Interviewer: The target is arsenate reductase from an Ignavibacteriales bacterium.

Target sequence: MKSLNKIKVYEKPTCTTCRKIAKAFSELGVDFEKINYYIDPFTKSKLKSLLIKMKMKPSELLRKNDEAFKKLKSQIEKLNENEILDLMIKNPDLVQRPIVEKGDKAILARPPERIKEII

Starting minibinder: GPNPLKFSEDDLKIMTPEQAAAFMKEFKKDAEADGEPDPKEEMREMMKKANPENAAVILEFILQ

However plausible they seem, the structures and binding effects discussed here are computed predictions, not measurements.

What's the binding verdict on F7L in the binder?

Designer: Indifferent: no real change is predicted. This loop position only grazes the target's P13, whether it holds phenylalanine or leucine, so the aromatic ring probably has little to lose. The starting design remains the incumbent, the best so far.

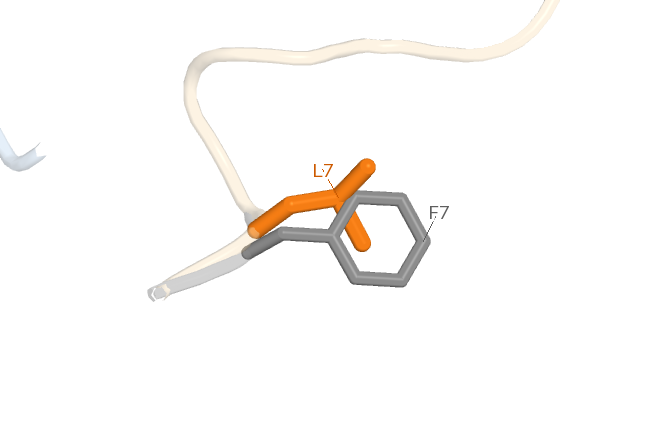
F7L has no target residue near enough to draw; close-ups show the old side chain in gray, the new one in orange and any target residues in blue. Dashes in these pictures mark polar contacts in a single prediction; only those that persist from model to model count as bonds in the text.

Interviewer: Is the binder improved by L5G with A31E?

Designer: It appears not; predicted binding hardly moves. Glycine in the loop gives up leucine's packing against the target's Y38 but keeps the backbone hydrogen bond to target N36, which needs no side chain. On helix 2, the new glutamate hydrogen-bonds to target T16. Gain and loss may cancel, and neither edit is kept.

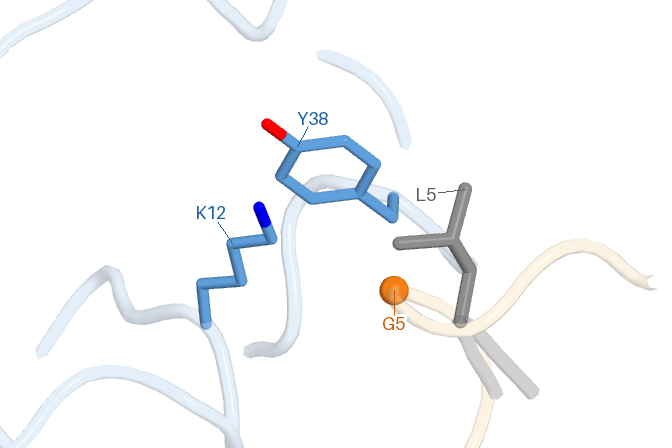
L5G, with target residues K12 and Y38.

Interviewer: Should the variant with F23H and E42Q bind worse than the incumbent?

Designer: Yes, it is predicted to bind worse. On helix 2, histidine still rests against the target's T14 but loses P13. On helix 3, neutral glutamine cannot keep glutamate's salt bridge to target R19. Either loss could be responsible, and both edits are dropped.

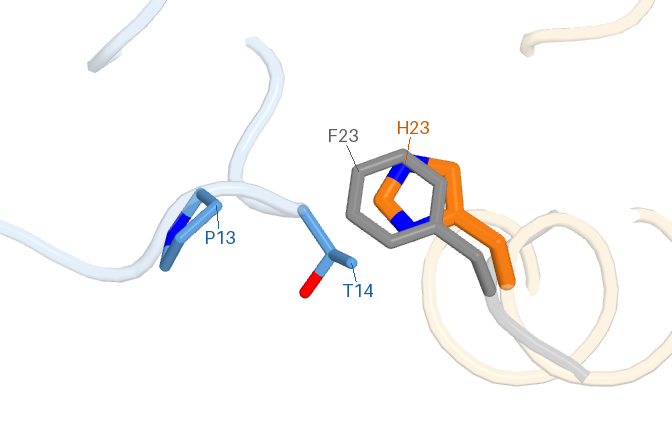
F23H, with target residues P13 and T14.

Interviewer: What's the verdict on D30Q?

Designer: Unfavorable: weaker predicted binding. The aspartate on helix 2 forms salt bridges with the target's K12 and R97 and a hydrogen bond with its T14. Glutamine manages only packing against K12 and a hydrogen bond to R97. A site flanked by two positive groups seems to need a negative charge, so the aspartate stays.

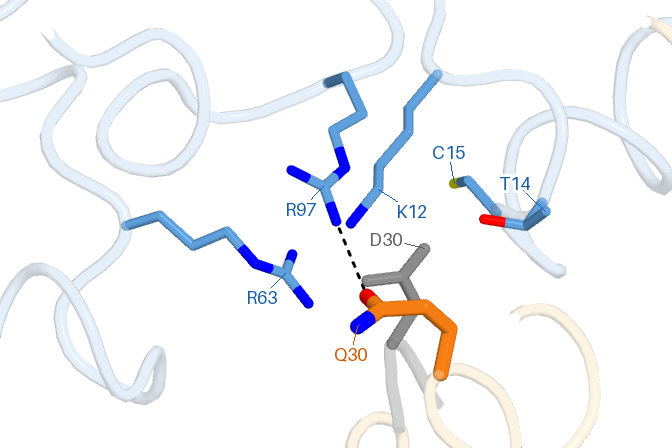
D30Q, with target residues K12, T14, C15, R63 and R97.

Interviewer: Do F7Q and A33Y improve the binder?

Designer: It appears not; the prediction is about the same. Glutamine in the loop remains at the fringe of the target's P13. Tyrosine on helix 2 lies against target R63, N65 and D66, which alanine scarcely reaches, but the binder's D34 loses its salt bridge to R63. That may offset the added packing. The incumbent stands.

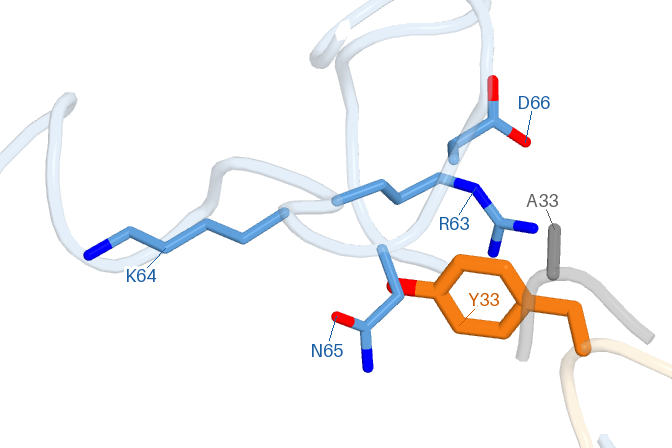
A33Y, with target residues R63, K64, N65 and D66.

Interviewer: Should E9D with F27D weaken binding?

Designer: No, it is expected to stay about level. The shorter acid on helix 1 still touches the target's R19 but loses its salt bridge. Meanwhile, the aspartate replacing phenylalanine on helix 2 forms one with that same arginine and stays against target T14. The charge pairing seems simply to move between helices. Neither edit carries forward.

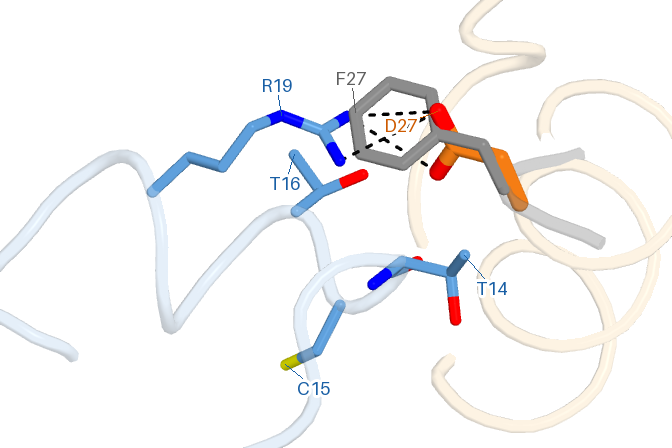
F27D, with target residues T14, C15, T16 and R19.

Interviewer: What's the binding verdict on D34A?

Designer: Unfavorable: binding is computed to weaken. This helix 2 aspartate pairs with the target's R63 and R110, whereas alanine makes no lasting contact. A new hydrogen bond from the binder's E36 to target T16 apparently cannot make up for the lost charge pairing, and the edit is discarded.

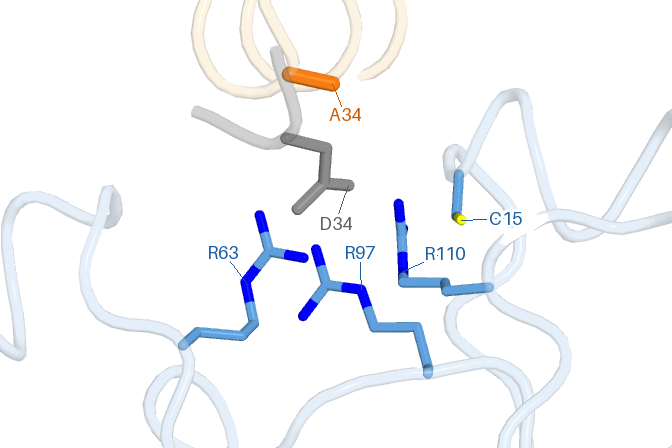
D34A, with target residues C15, R63, R97 and R110.

Interviewer: Is the binder improved by F23L?

Designer: It appears so: predicted binding is stronger. Yet leucine only brushes the target's T14, where phenylalanine sits against both P13 and T14. Elsewhere, binder F7 settles against target P13 and binder E42 against target T16, while binder E36 loses its salt bridge to target K20. These mixed changes don't clearly explain the gain. The F23L variant becomes the incumbent.

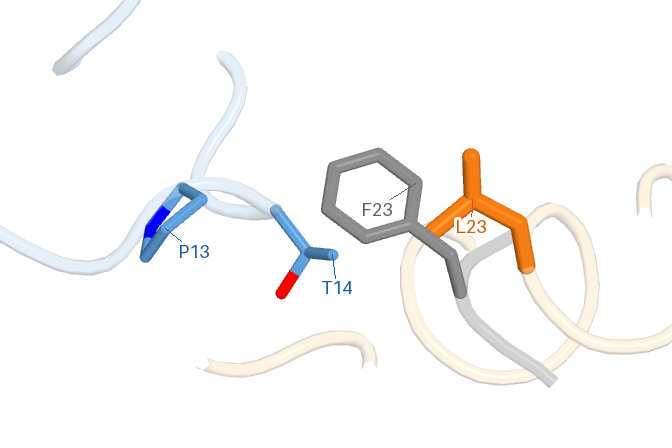
F23L, with target residues P13 and T14.

Interviewer: Should adding E42M make it bind worse?

Designer: No, the predictions put the two about even. Methionine on helix 3 preserves the packing against the target's T16 and R19 but gives up the salt bridge to R19. That suggests a long nonpolar side chain can stand in for the acid here. The incumbent is unchanged.

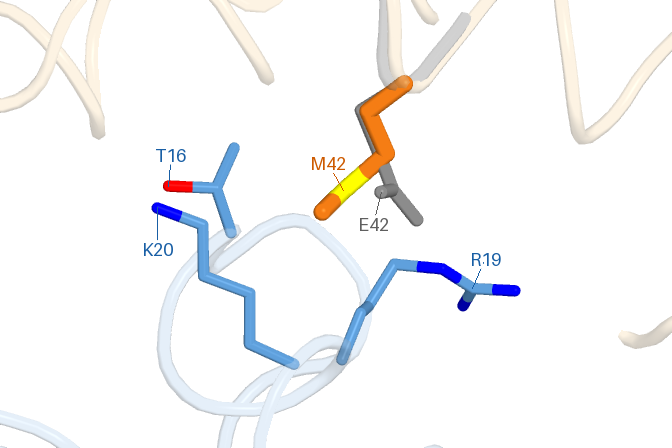
E42M, with target residues T16, R19 and K20.

Interviewer: What's the verdict on L5T together with E9D?

Designer: Indifferent: modelled binding is much the same. Threonine retains the loop's contacts with the target's K12 and Y38, and the backbone hydrogen bond to its N36. The binder's E9 has no stable contact in this incumbent, and aspartate there gains a salt bridge to target R19, without a net benefit. Both edits are left behind.

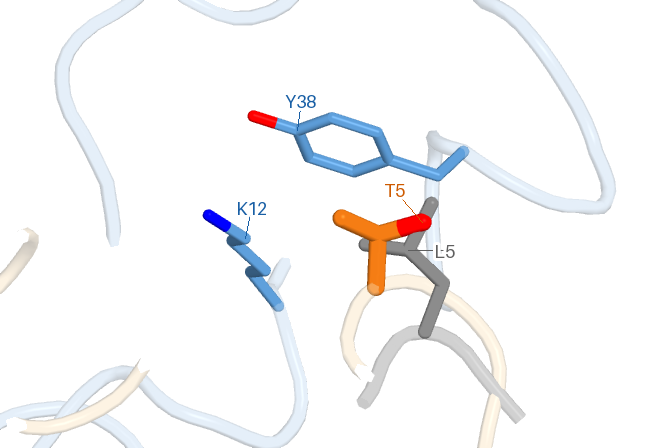
L5T, with target residues K12 and Y38.

Interviewer: Does E36K improve the binder?

Designer: It appears not; predicted binding becomes far worse. In the incumbent, this loop glutamate hydrogen-bonds to the target's T17 and pairs with its R110. Lysine loses both interactions and only skims T17. The reversal probably puts positive charge beside an already positive surface, and binder D30 also ends up near the like-charged target D66. The glutamate stays.

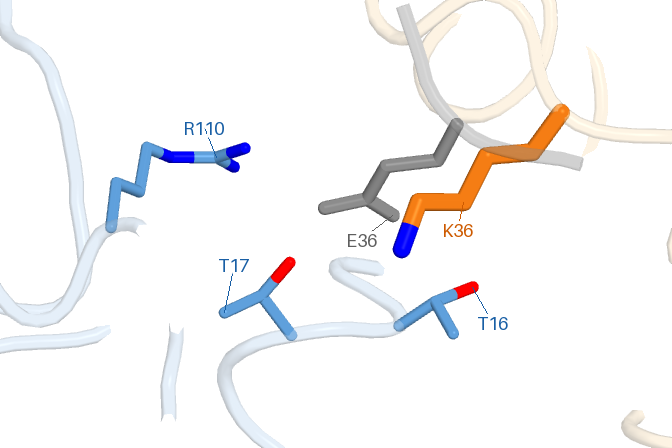
E36K, with target residues T16, T17 and R110.

Interviewer: Should the M46Q variant bind worse than the incumbent?

Designer: Yes, weaker binding is expected. Methionine on helix 3 leans on the target's R19, while the more polar glutamine finds no steady partner. The binder's E36 also loses its links to target T17 and R110, so methionine may help seat the wider interface. The edit is not kept.

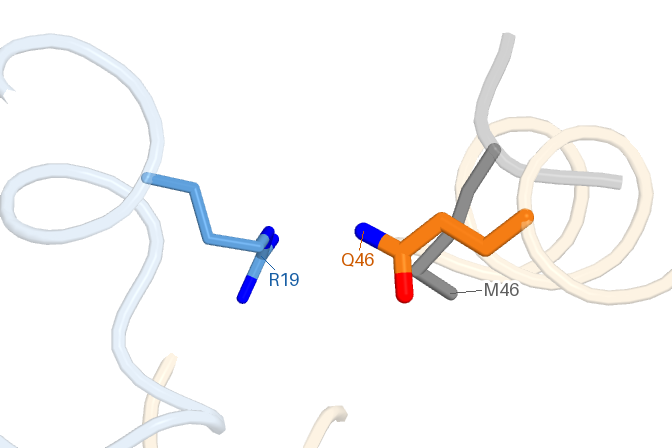
M46Q, with target residue R19.

Interviewer: What's the binding verdict on E26L?

Designer: Indifferent: no real change in the prediction. Leucine on helix 2 keeps contact with the target's T14 but gives up the salt bridge to its K12. That bridge may be dispensable because binder D30 also pairs with K12, or because binder D34 picks up target R97. The incumbent holds.

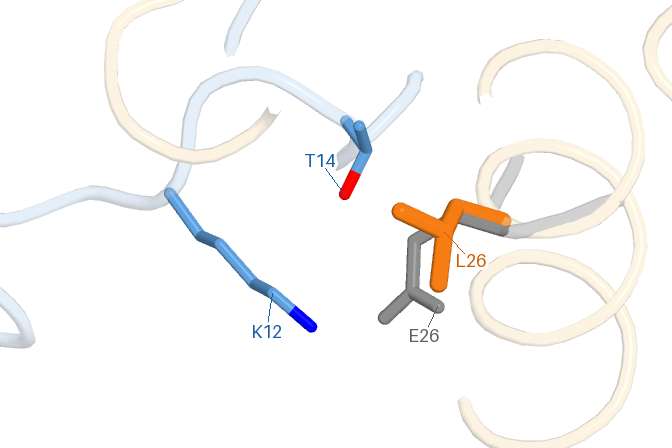
E26L, with target residues K12 and T14.

Interviewer: Is the binder improved by D30E with M46F?

Designer: It appears not; computed binding worsens. The longer acid keeps the salt bridges to the target's K12 and R97 and adds one to R63, but loses the hydrogen bond to T14. Phenylalanine rests on target R19 as methionine does, while some packing elsewhere disappears. Either larger side chain might disturb the fit, and the pair is dropped.

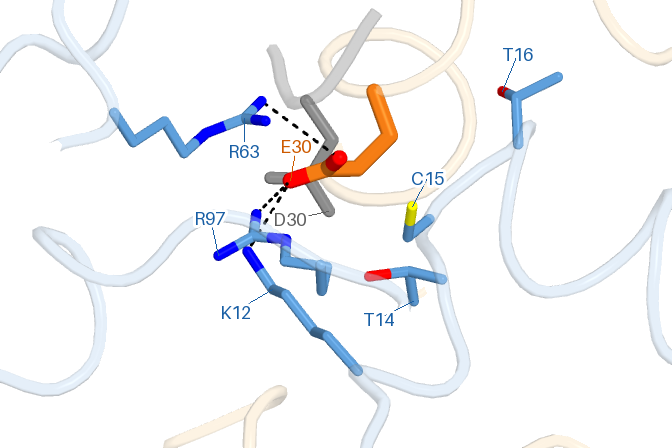
D30E, with target residues K12, T14, C15, T16, R63 and R97.

Interviewer: Should the variant with L23Y and D38E bind worse?

Designer: No, it is predicted to bind better. Tyrosine lies against the target's T14, which leucine hardly reaches, and hydrogen-bonds to the backbone of target P13. Binder position 38, in a loop, makes no lasting contact with either acid, though nearby binder E36 regains its salt bridge to target K20. Tyrosine offers the more direct explanation, but the two edits cannot be separated. Both enter the new incumbent.

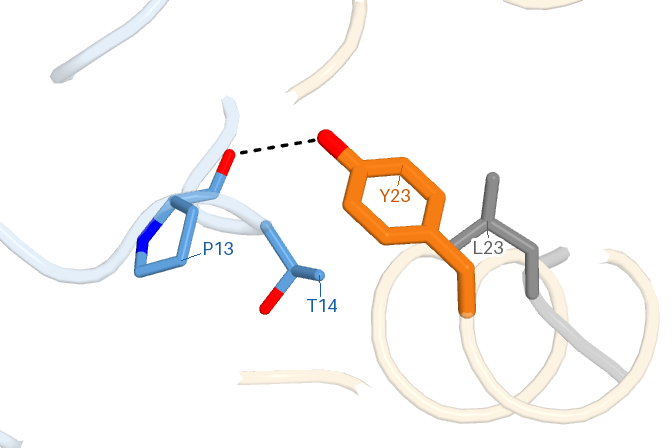
L23Y, with target residues P13 and T14.

Interviewer: What's the verdict on F7R with E45L?

Designer: Unfavorable: much weaker predicted binding. The glutamate on helix 3 forms salt bridges with the target's R19 and K23, and leucine retains only the packing on R19. Arginine in the loop stays marginal to target P13, but adds positive charge near a positive surface. Both edits could hurt, and neither is kept.

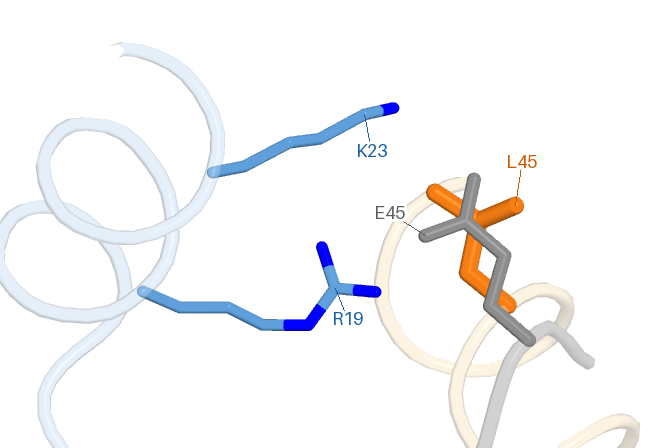
E45L, with target residues R19 and K23.

Interviewer: Is the present incumbent improved by E42M?

Designer: It appears so: modelled binding strengthens. Here the binder's E42 merely touches the target's R19, with no salt bridge to surrender. Methionine spreads across target T16, R19 and K20, and binder F27 and E36 also close onto T16. Earlier, this edit cost a salt bridge and added no packing, which may be why it made no difference then. This variant becomes the incumbent.

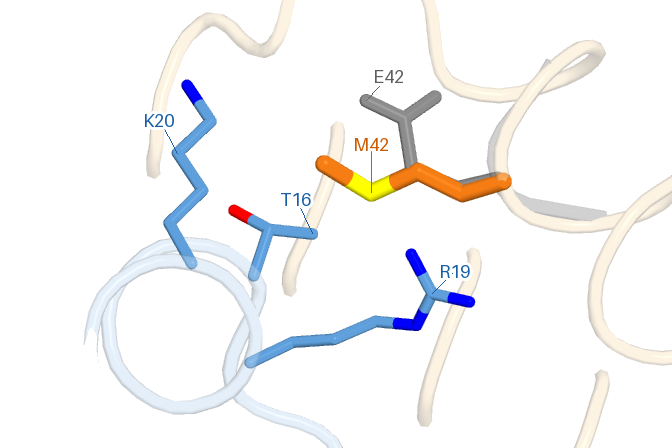
E42M, with target residues T16, R19 and K20.

Interviewer: Which design is best overall?

Designer: That one, which differs from the start by F23Y, D38E and E42M. It is predicted to bind far better than the starting design, and its interface is modelled with confidence.

Final sequence: GPNPLKFSEDDLKIMTPEQAAAYMKEFKKDAEADGEPEPKEMMREMMKKANPENAAVILEFILQ

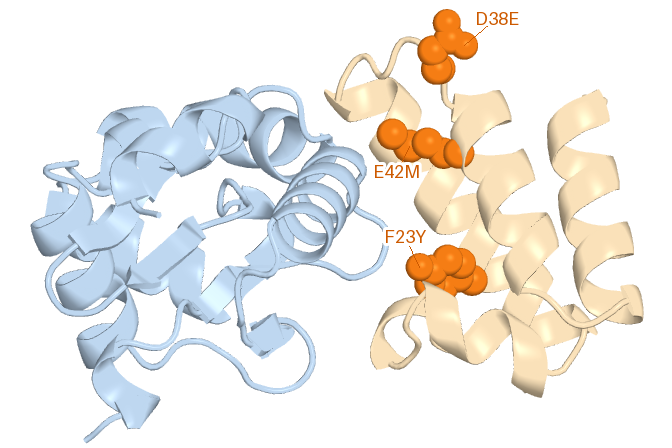
The whole final complex, with the target in pale blue, the binder in pale orange and the side chains that differ from the start as orange spheres.

Interviewer: What does this target want from a binder?

Designer: The predictions favor acidic side chains facing its lysines and arginines. Binder D30 pairs with target K12 and R97, binder D34 with target R63 and R110, and binder E36 with target K20 or R110, depending on the design. Single edits support all three. Binder E45, facing target R19 and K23, probably belongs with them, though its evidence comes from a paired edit.

Around those charges, they favor methionine at binder positions 42 and 46, where flexible nonpolar chains can lie along the target's R19. At binder position 23, leucine outperforms phenylalanine, and tyrosine, reaching the backbone of target P13, does better still when accompanied by D38E. Binder positions 5, 9, 26, 27, 31 and 33 appear more forgiving, though most change only in pairs.

The predictions argue against removing or reversing the central acids, putting glutamine at binder position 46, or enlarging positions 30 and 46 together. They also show that extra contacts need not strengthen predicted binding, and that an edit with no effect in one design can help once other positions have changed.